The binder covers a stretch of β-sheet on an N-acetyltransferase from Nocardioides, along with neighbouring loops and the edges of two helices. The surface mixes exposed valines and aromatic rings with arginines and acidic side chains. Nothing here has been tested at the bench: all structures and effects on binding are a model's predictions.

The target sequence is: MSEQVDVELDEARQRFVVTVDGVRAGYAGYELDGAVATLAVTVVDPAFGGRGLATRLADAAFEHARTSGWSVVPACSFMAAHVDKHPELADLVAR

The starting design, an 84-residue minibinder, is: STKEILRRYFPKPSERDLEIIAELFEELISRKSKSEFFKRLDEMKKKYRHLRAVIYDFEEYLNGEGEFNPEFKKILSEIKKLKQ

The binder meets this surface with the end of its first helix, the following loop, and its fourth and fifth helices with their adjoining loops. A script chooses the substitutions, and each candidate is built on and compared with the current lead, initially the starting design.

The first candidate is A53V/E60K, both in the binder's fourth helix. A53 rests against target G29, and E60 forms salt bridges with target R13 and R15. The result is a large predicted loss, with no reliable placement of the binder. Lysine may be repelled by the arginines, or valine may crowd the sheet; the pair cannot separate these effects.

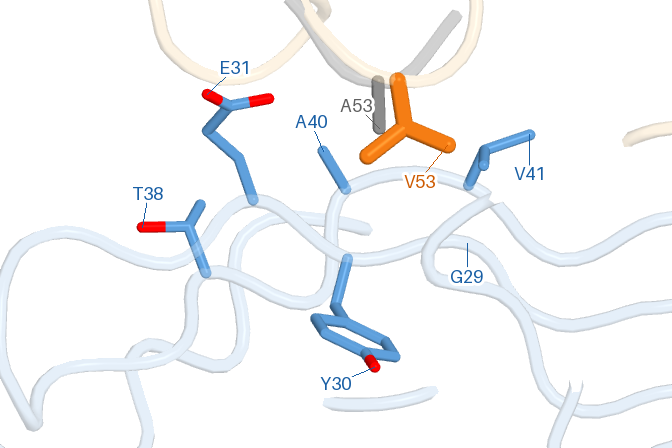
A53V overlaid on the lead's pose near target G29, Y30 and V41, with the old side chain gray, the new one orange and target residues blue. In every panel, a dashed line is a polar contact in that particular model; the description keeps to bonds found in a majority of the models.

Next comes Y9K/R52A. Binder Y9, in the first helix, lies against target V43, D45 and P46 and makes a backbone hydrogen bond with V44, while binder R52 leans on target E31. Predicted binding is much weaker, and the docking becomes uncertain. Losing the ring is a plausible cause, though the shortened arginine could contribute.

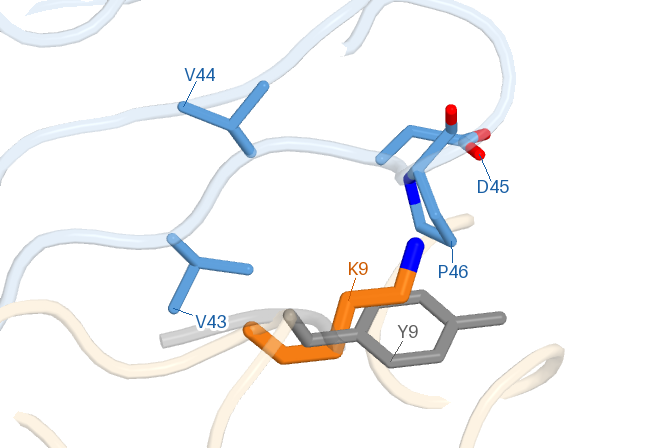
Y9K overlaid on the lead's pose beside target V43, V44, D45 and P46.

E60Y changes only the binder glutamate that pairs with target R13 and R15. It is predicted to diminish binding sharply, leaving no trustworthy pose. Tyrosine removes the charge and adds a bulky ring, which may be hard to accommodate beside the arginines.

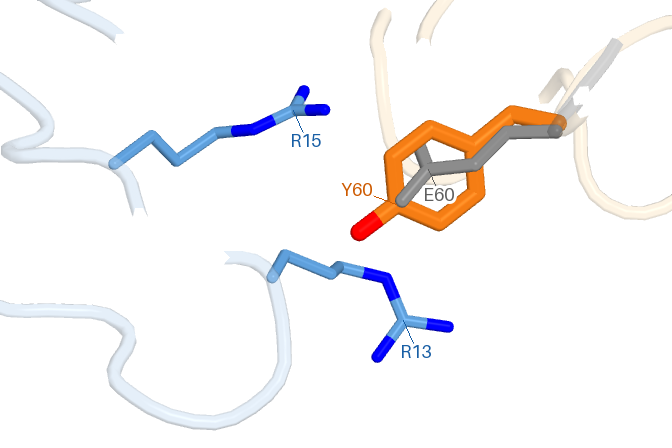
E60Y overlaid on the lead's pose with target R13 and R15.

K12N lies in the loop after the binder's first helix, where the lysine touches target S77 and F78 and sits near the like charge of target K85. This candidate is a better predicted binder and becomes the current lead. The asparagine keeps the F78 contact, and relief of repulsion from K85 may be part of the benefit. Contacts shift elsewhere too: the backbone hydrogen bond from binder F68 moves from target R24 to R15.

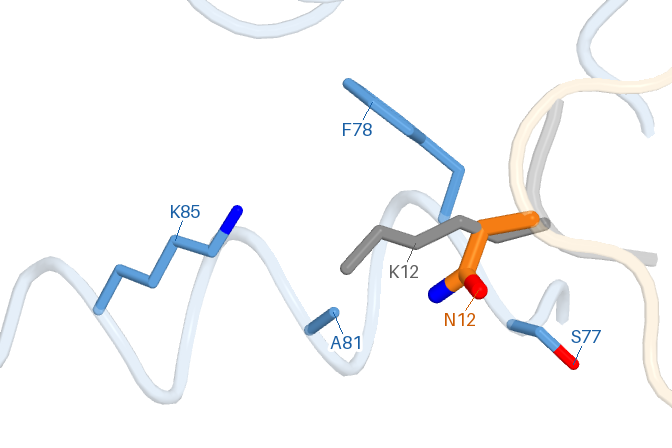
K12N with target S77, F78, A81 and K85.

Y9A/N69W removes the binder ring lying over target V43 and P46 and replaces N69, a loop residue that touches and hydrogen-bonds to target Y27. A large predicted loss follows, without a dependable model of the complex. Alanine would leave a hydrophobic patch uncovered and tryptophan may be too big, but neither can be blamed alone.

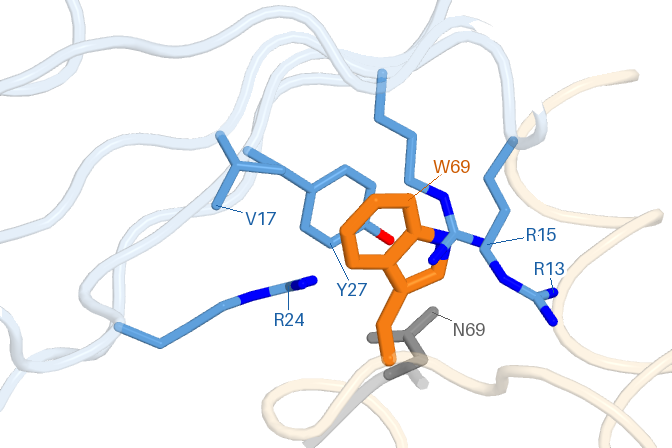
N69W overlaid on the lead's pose near target R13, R15, R24 and Y27.

In F10N, the residue replaced is a binder loop phenylalanine resting on target V43. Predicted binding is far weaker, and no convincing pose emerges. A small polar amide is probably a poor cover for valine, and the ring may also help shape its own loop.

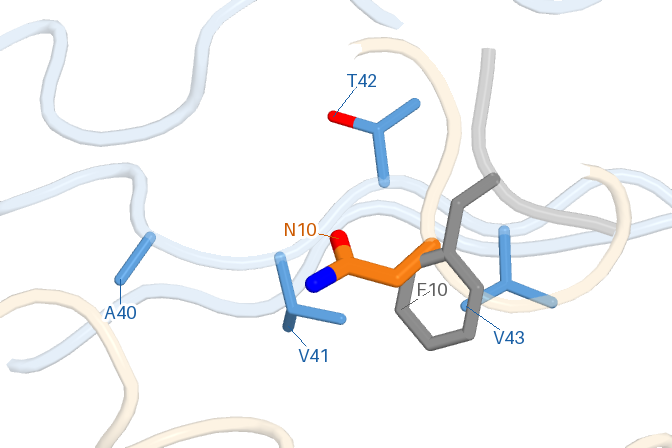
F10N overlaid on the lead's pose with target A40, V41, T42 and V43.

E65D/E71R alters two binder glutamates. E65, in a loop, only grazes target R13. E71, in the fifth helix, lies across target R24, G26, Y27 and V43, with a salt bridge to R24 and a hydrogen bond to the G26 backbone. The candidate is a much poorer predicted binder whose position is unresolved. Charge reversal beside R24 is the likelier culprit, although it is not isolated.

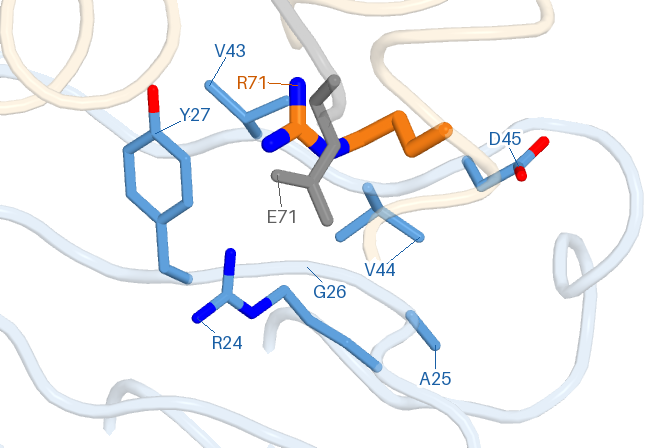
E71R with target R24, G26, Y27 and V43.

Y9H puts a different ring where the binder's tyrosine meets target V43, D45 and P46. The predicted loss is large, and the binder cannot be placed with confidence. Histidine is smaller and more polar, which suggests that this patch needs a broad hydrophobic face and that aromaticity alone is insufficient.

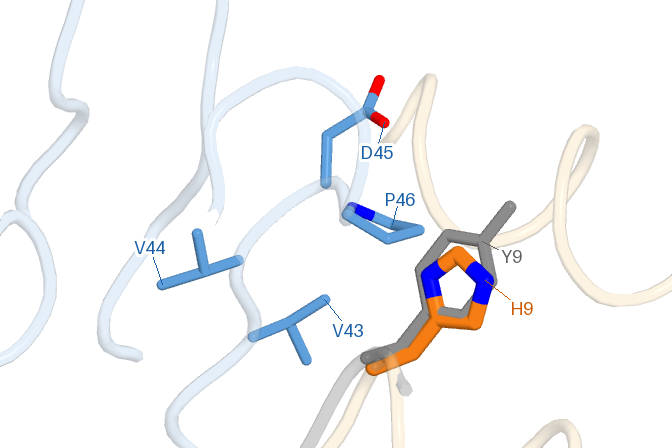
Y9H overlaid on the lead's pose beside target V43, D45 and P46.

P11H/E60A replaces the binder loop proline that nestles against target T42, A54 and F78, along with the glutamate bridging target R13 and R15. Predicted binding is essentially unchanged, so the current lead stays. Histidine keeps the proline's partners, reaches V44 and gains a backbone hydrogen bond with T42, as the backbone NH that proline lacks would allow. Alanine only brushes R13. Either the salt bridges are dispensable or the new loop contacts offset their loss.

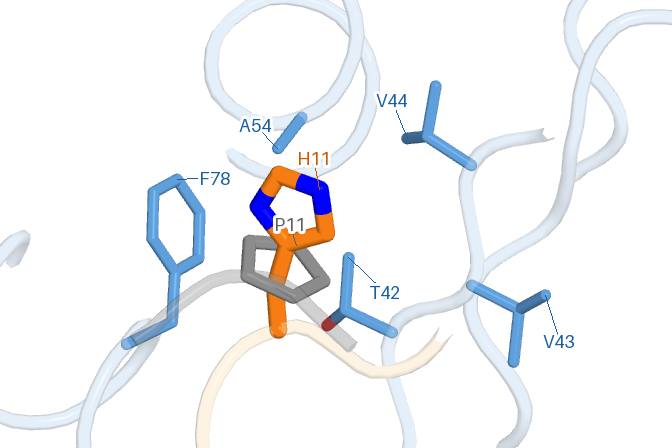
P11H with target T42, V44, A54 and F78.

E71Y exchanges the binder glutamate that bonds to target R24 and the G26 backbone for an aromatic residue. It is predicted to diminish binding. The tyrosine spreads farther, reaching target A25 and D45, but makes neither polar bond, and binder R8, Y9 and P11 each lose a contact. Extra coverage apparently does not repay what the carboxylate supplied.

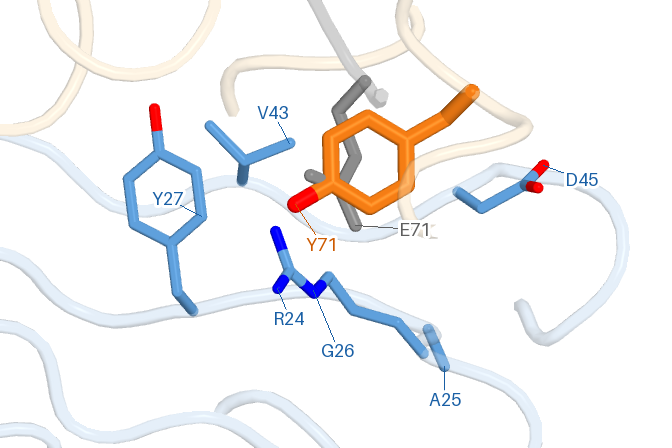
E71Y with target R24, A25, G26, Y27, V43 and D45.

R8E/E60R reverses two binder charges: R8, in the first helix, touches target P46, and E60 faces target R13 and R15. Predicted binding is much weaker, with the docking left in doubt. An arginine among arginines should be repelled, and a glutamate at position 8 might sit uncomfortably near target D45, so either could be responsible.

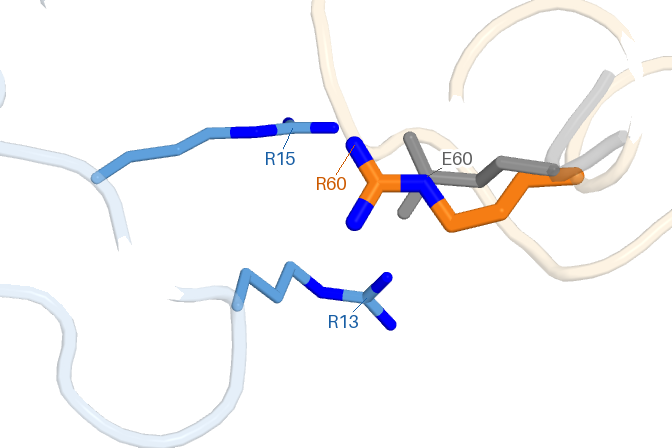
E60R overlaid on the lead's pose with target R13 and R15.

P11R/E60Q again replaces the binder proline against target T42, A54 and F78 and the glutamate paired with target R13 and R15. Here the predicted loss is large, and there is no credible pose. Since P11H/E60A also removes the acid, lost charge alone is an incomplete explanation. A long, charged arginine may fit badly in the proline's largely nonpolar niche.

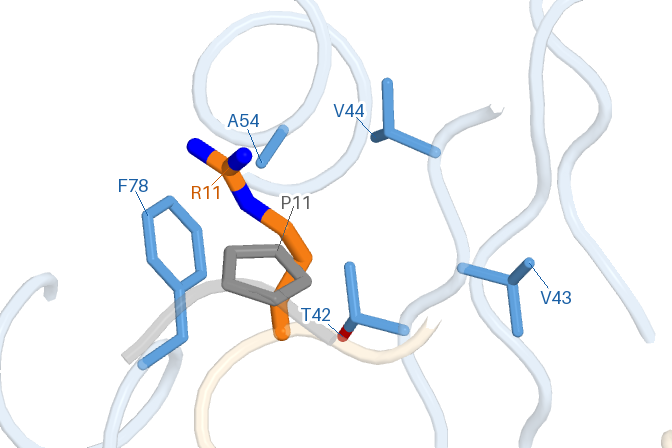
P11R with target T42, V44, A54 and F78.

N69I makes a hydrophobic residue of the binder asparagine that hydrogen-bonds to target Y27. Predicted binding stays about level, and the substitution is not kept. Isoleucine leaves Y27 and settles against target R15, while binder N12 gains a hydrogen bond with target S77. The new contacts may roughly balance the lost ones.

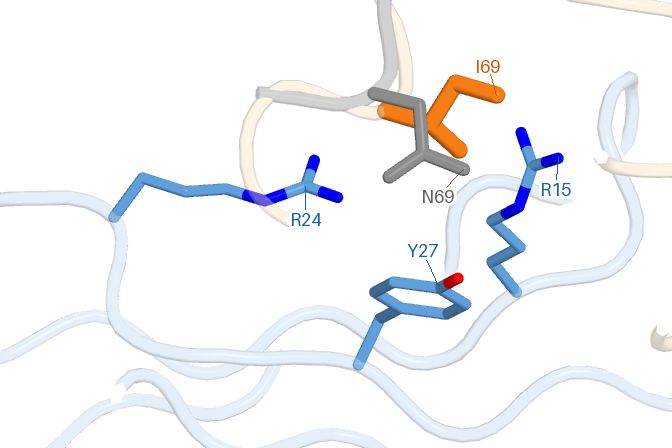
N69I with target R15, R24 and Y27.

With Y9R, a long cationic side chain replaces the binder ring over target V43, D45 and P46. This is a far poorer predicted binder, with no settled position on the target. Arginine could in principle pair with D45, but covering the valine and proline seems to matter more.

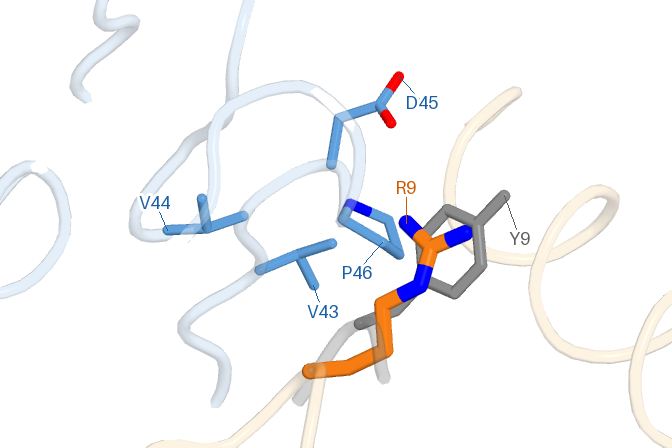
Y9R with target V43, V44, D45 and P46.

N69V returns to the binder asparagine that contacts target Y27, and gives a predicted loss. Valine makes only glancing contact with target R24, and binder R52 parts from target E31. One carbon shorter than isoleucine, it may give up the Y27 hydrogen bond without the reach to compensate against R15.

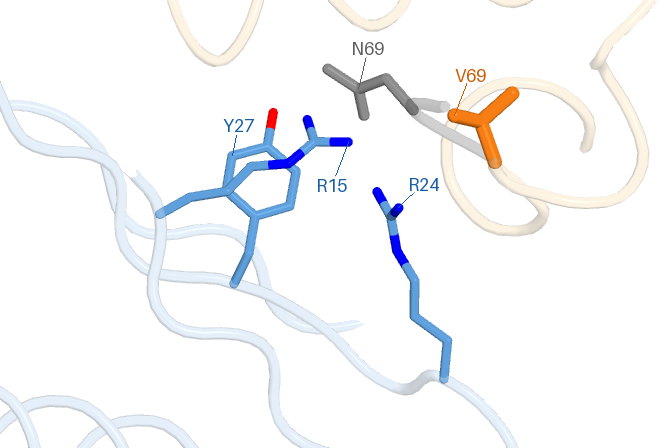
N69V with target R15, R24 and Y27.

Y56M/P70E changes binder Y56, a fourth-helix residue that scarcely reaches target R15, and binder P70, which starts the fifth helix and rests on target R24. The pair is predicted to diminish binding greatly and yields no reliable pose. These modest contacts do not explain so large an effect; either residue might be supporting the binder's own shape.

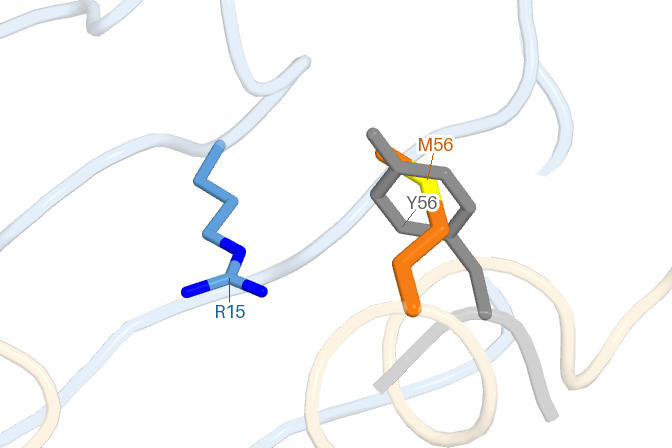
Y56M with target R15.

Y9F/D57M removes the hydroxyl from the binder ring over target V43, D45 and P46. It also replaces D57, in the binder's fourth helix, which forms a salt bridge with target R15 and a hydrogen bond with target Y27. The result is a large predicted gain, and this candidate becomes the current lead. Phenylalanine keeps all the tyrosine's contacts, while methionine gives up the polar bonds and lies against target V41. Covering that valine, and sparing polar groups the cost of shedding water, could explain the gain, but neither substitution is tested alone.

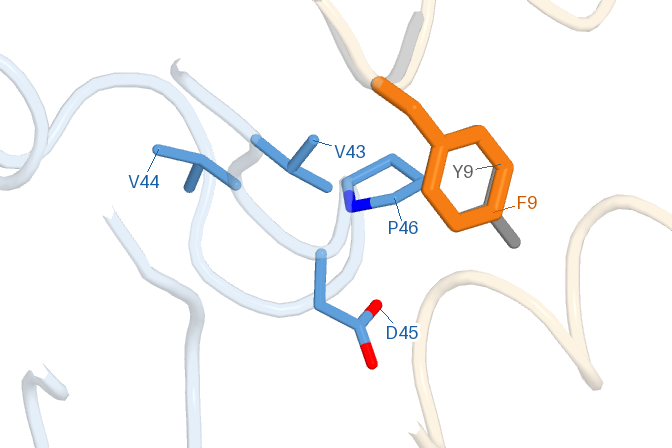
Y9F with target V43, V44, D45 and P46.

N12T swaps the binder asparagine touching target F78 for another small polar residue. Predicted binding is much weaker. Threonine makes a backbone-mediated hydrogen bond with target S77 but loses F78, and binder A53 and V54 slip away from target Y30 and A40. Neutrality is evidently not enough here; β-branching may disfavor a loop conformation that asparagine adopts readily.

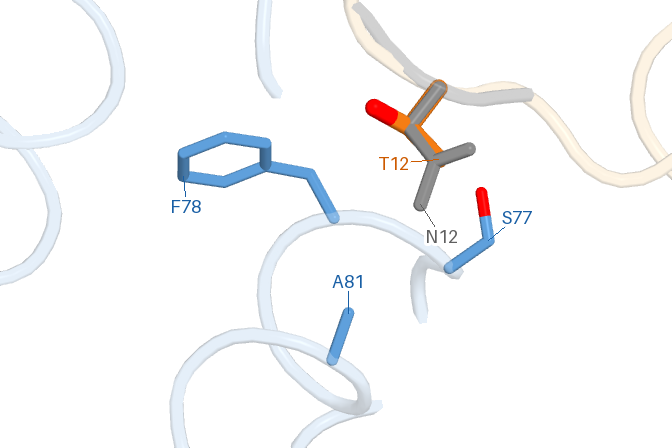
N12T with target S77, F78 and A81.

The best design overall carries Y9F/K12N/D57M. It is a much better predicted binder than the starting design, and its interface is modelled with confidence.

Its sequence is: STKEILRRFFPNPSERDLEIIAELFEELISRKSKSEFFKRLDEMKKKYRHLRAVIYMFEEYLNGEGEFNPEFKKILSEIKKLKQ

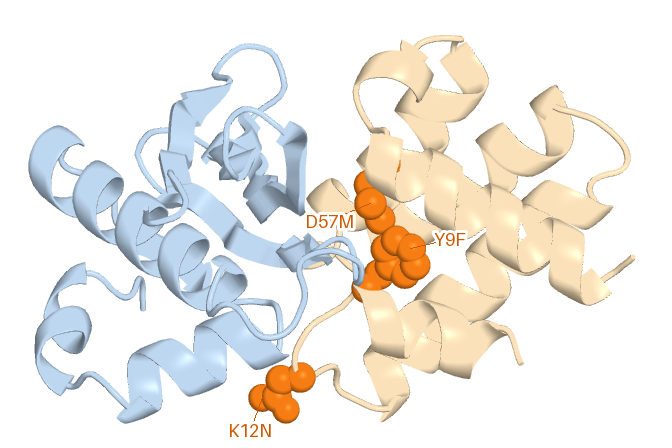
The final complex, with the target pale blue, the binder pale orange and the side chains that differ from the start as orange spheres.

For this target, the predictions favor hydrophobic cover for the strand bearing V41 and V43 and for nearby P46. Binder position 9 wants a large, mostly nonpolar ring, phenylalanine or tyrosine, and position 10 does far better with phenylalanine than with asparagine. Methionine at binder position 57 covers V41, though its benefit is seen only together with Y9F. Beside target F78, the predictions favor asparagine at binder position 12 over lysine and especially over threonine, and proline serves at position 11, with histidine tolerated alongside E60A.

Along the target's arginine-rich edge, the predictions favor glutamate at binder position 71, where it can engage both R24 and the G26 backbone. Glutamate is also the safest choice at position 60, although alanine passes alongside P11H, and position 69 accepts asparagine or isoleucine better than valine. The things to avoid are small, polar or charged replacements for the two binder rings, tyrosine at positions 60 and 71, and probably any positive charge facing target R13, R15, R24 or K85.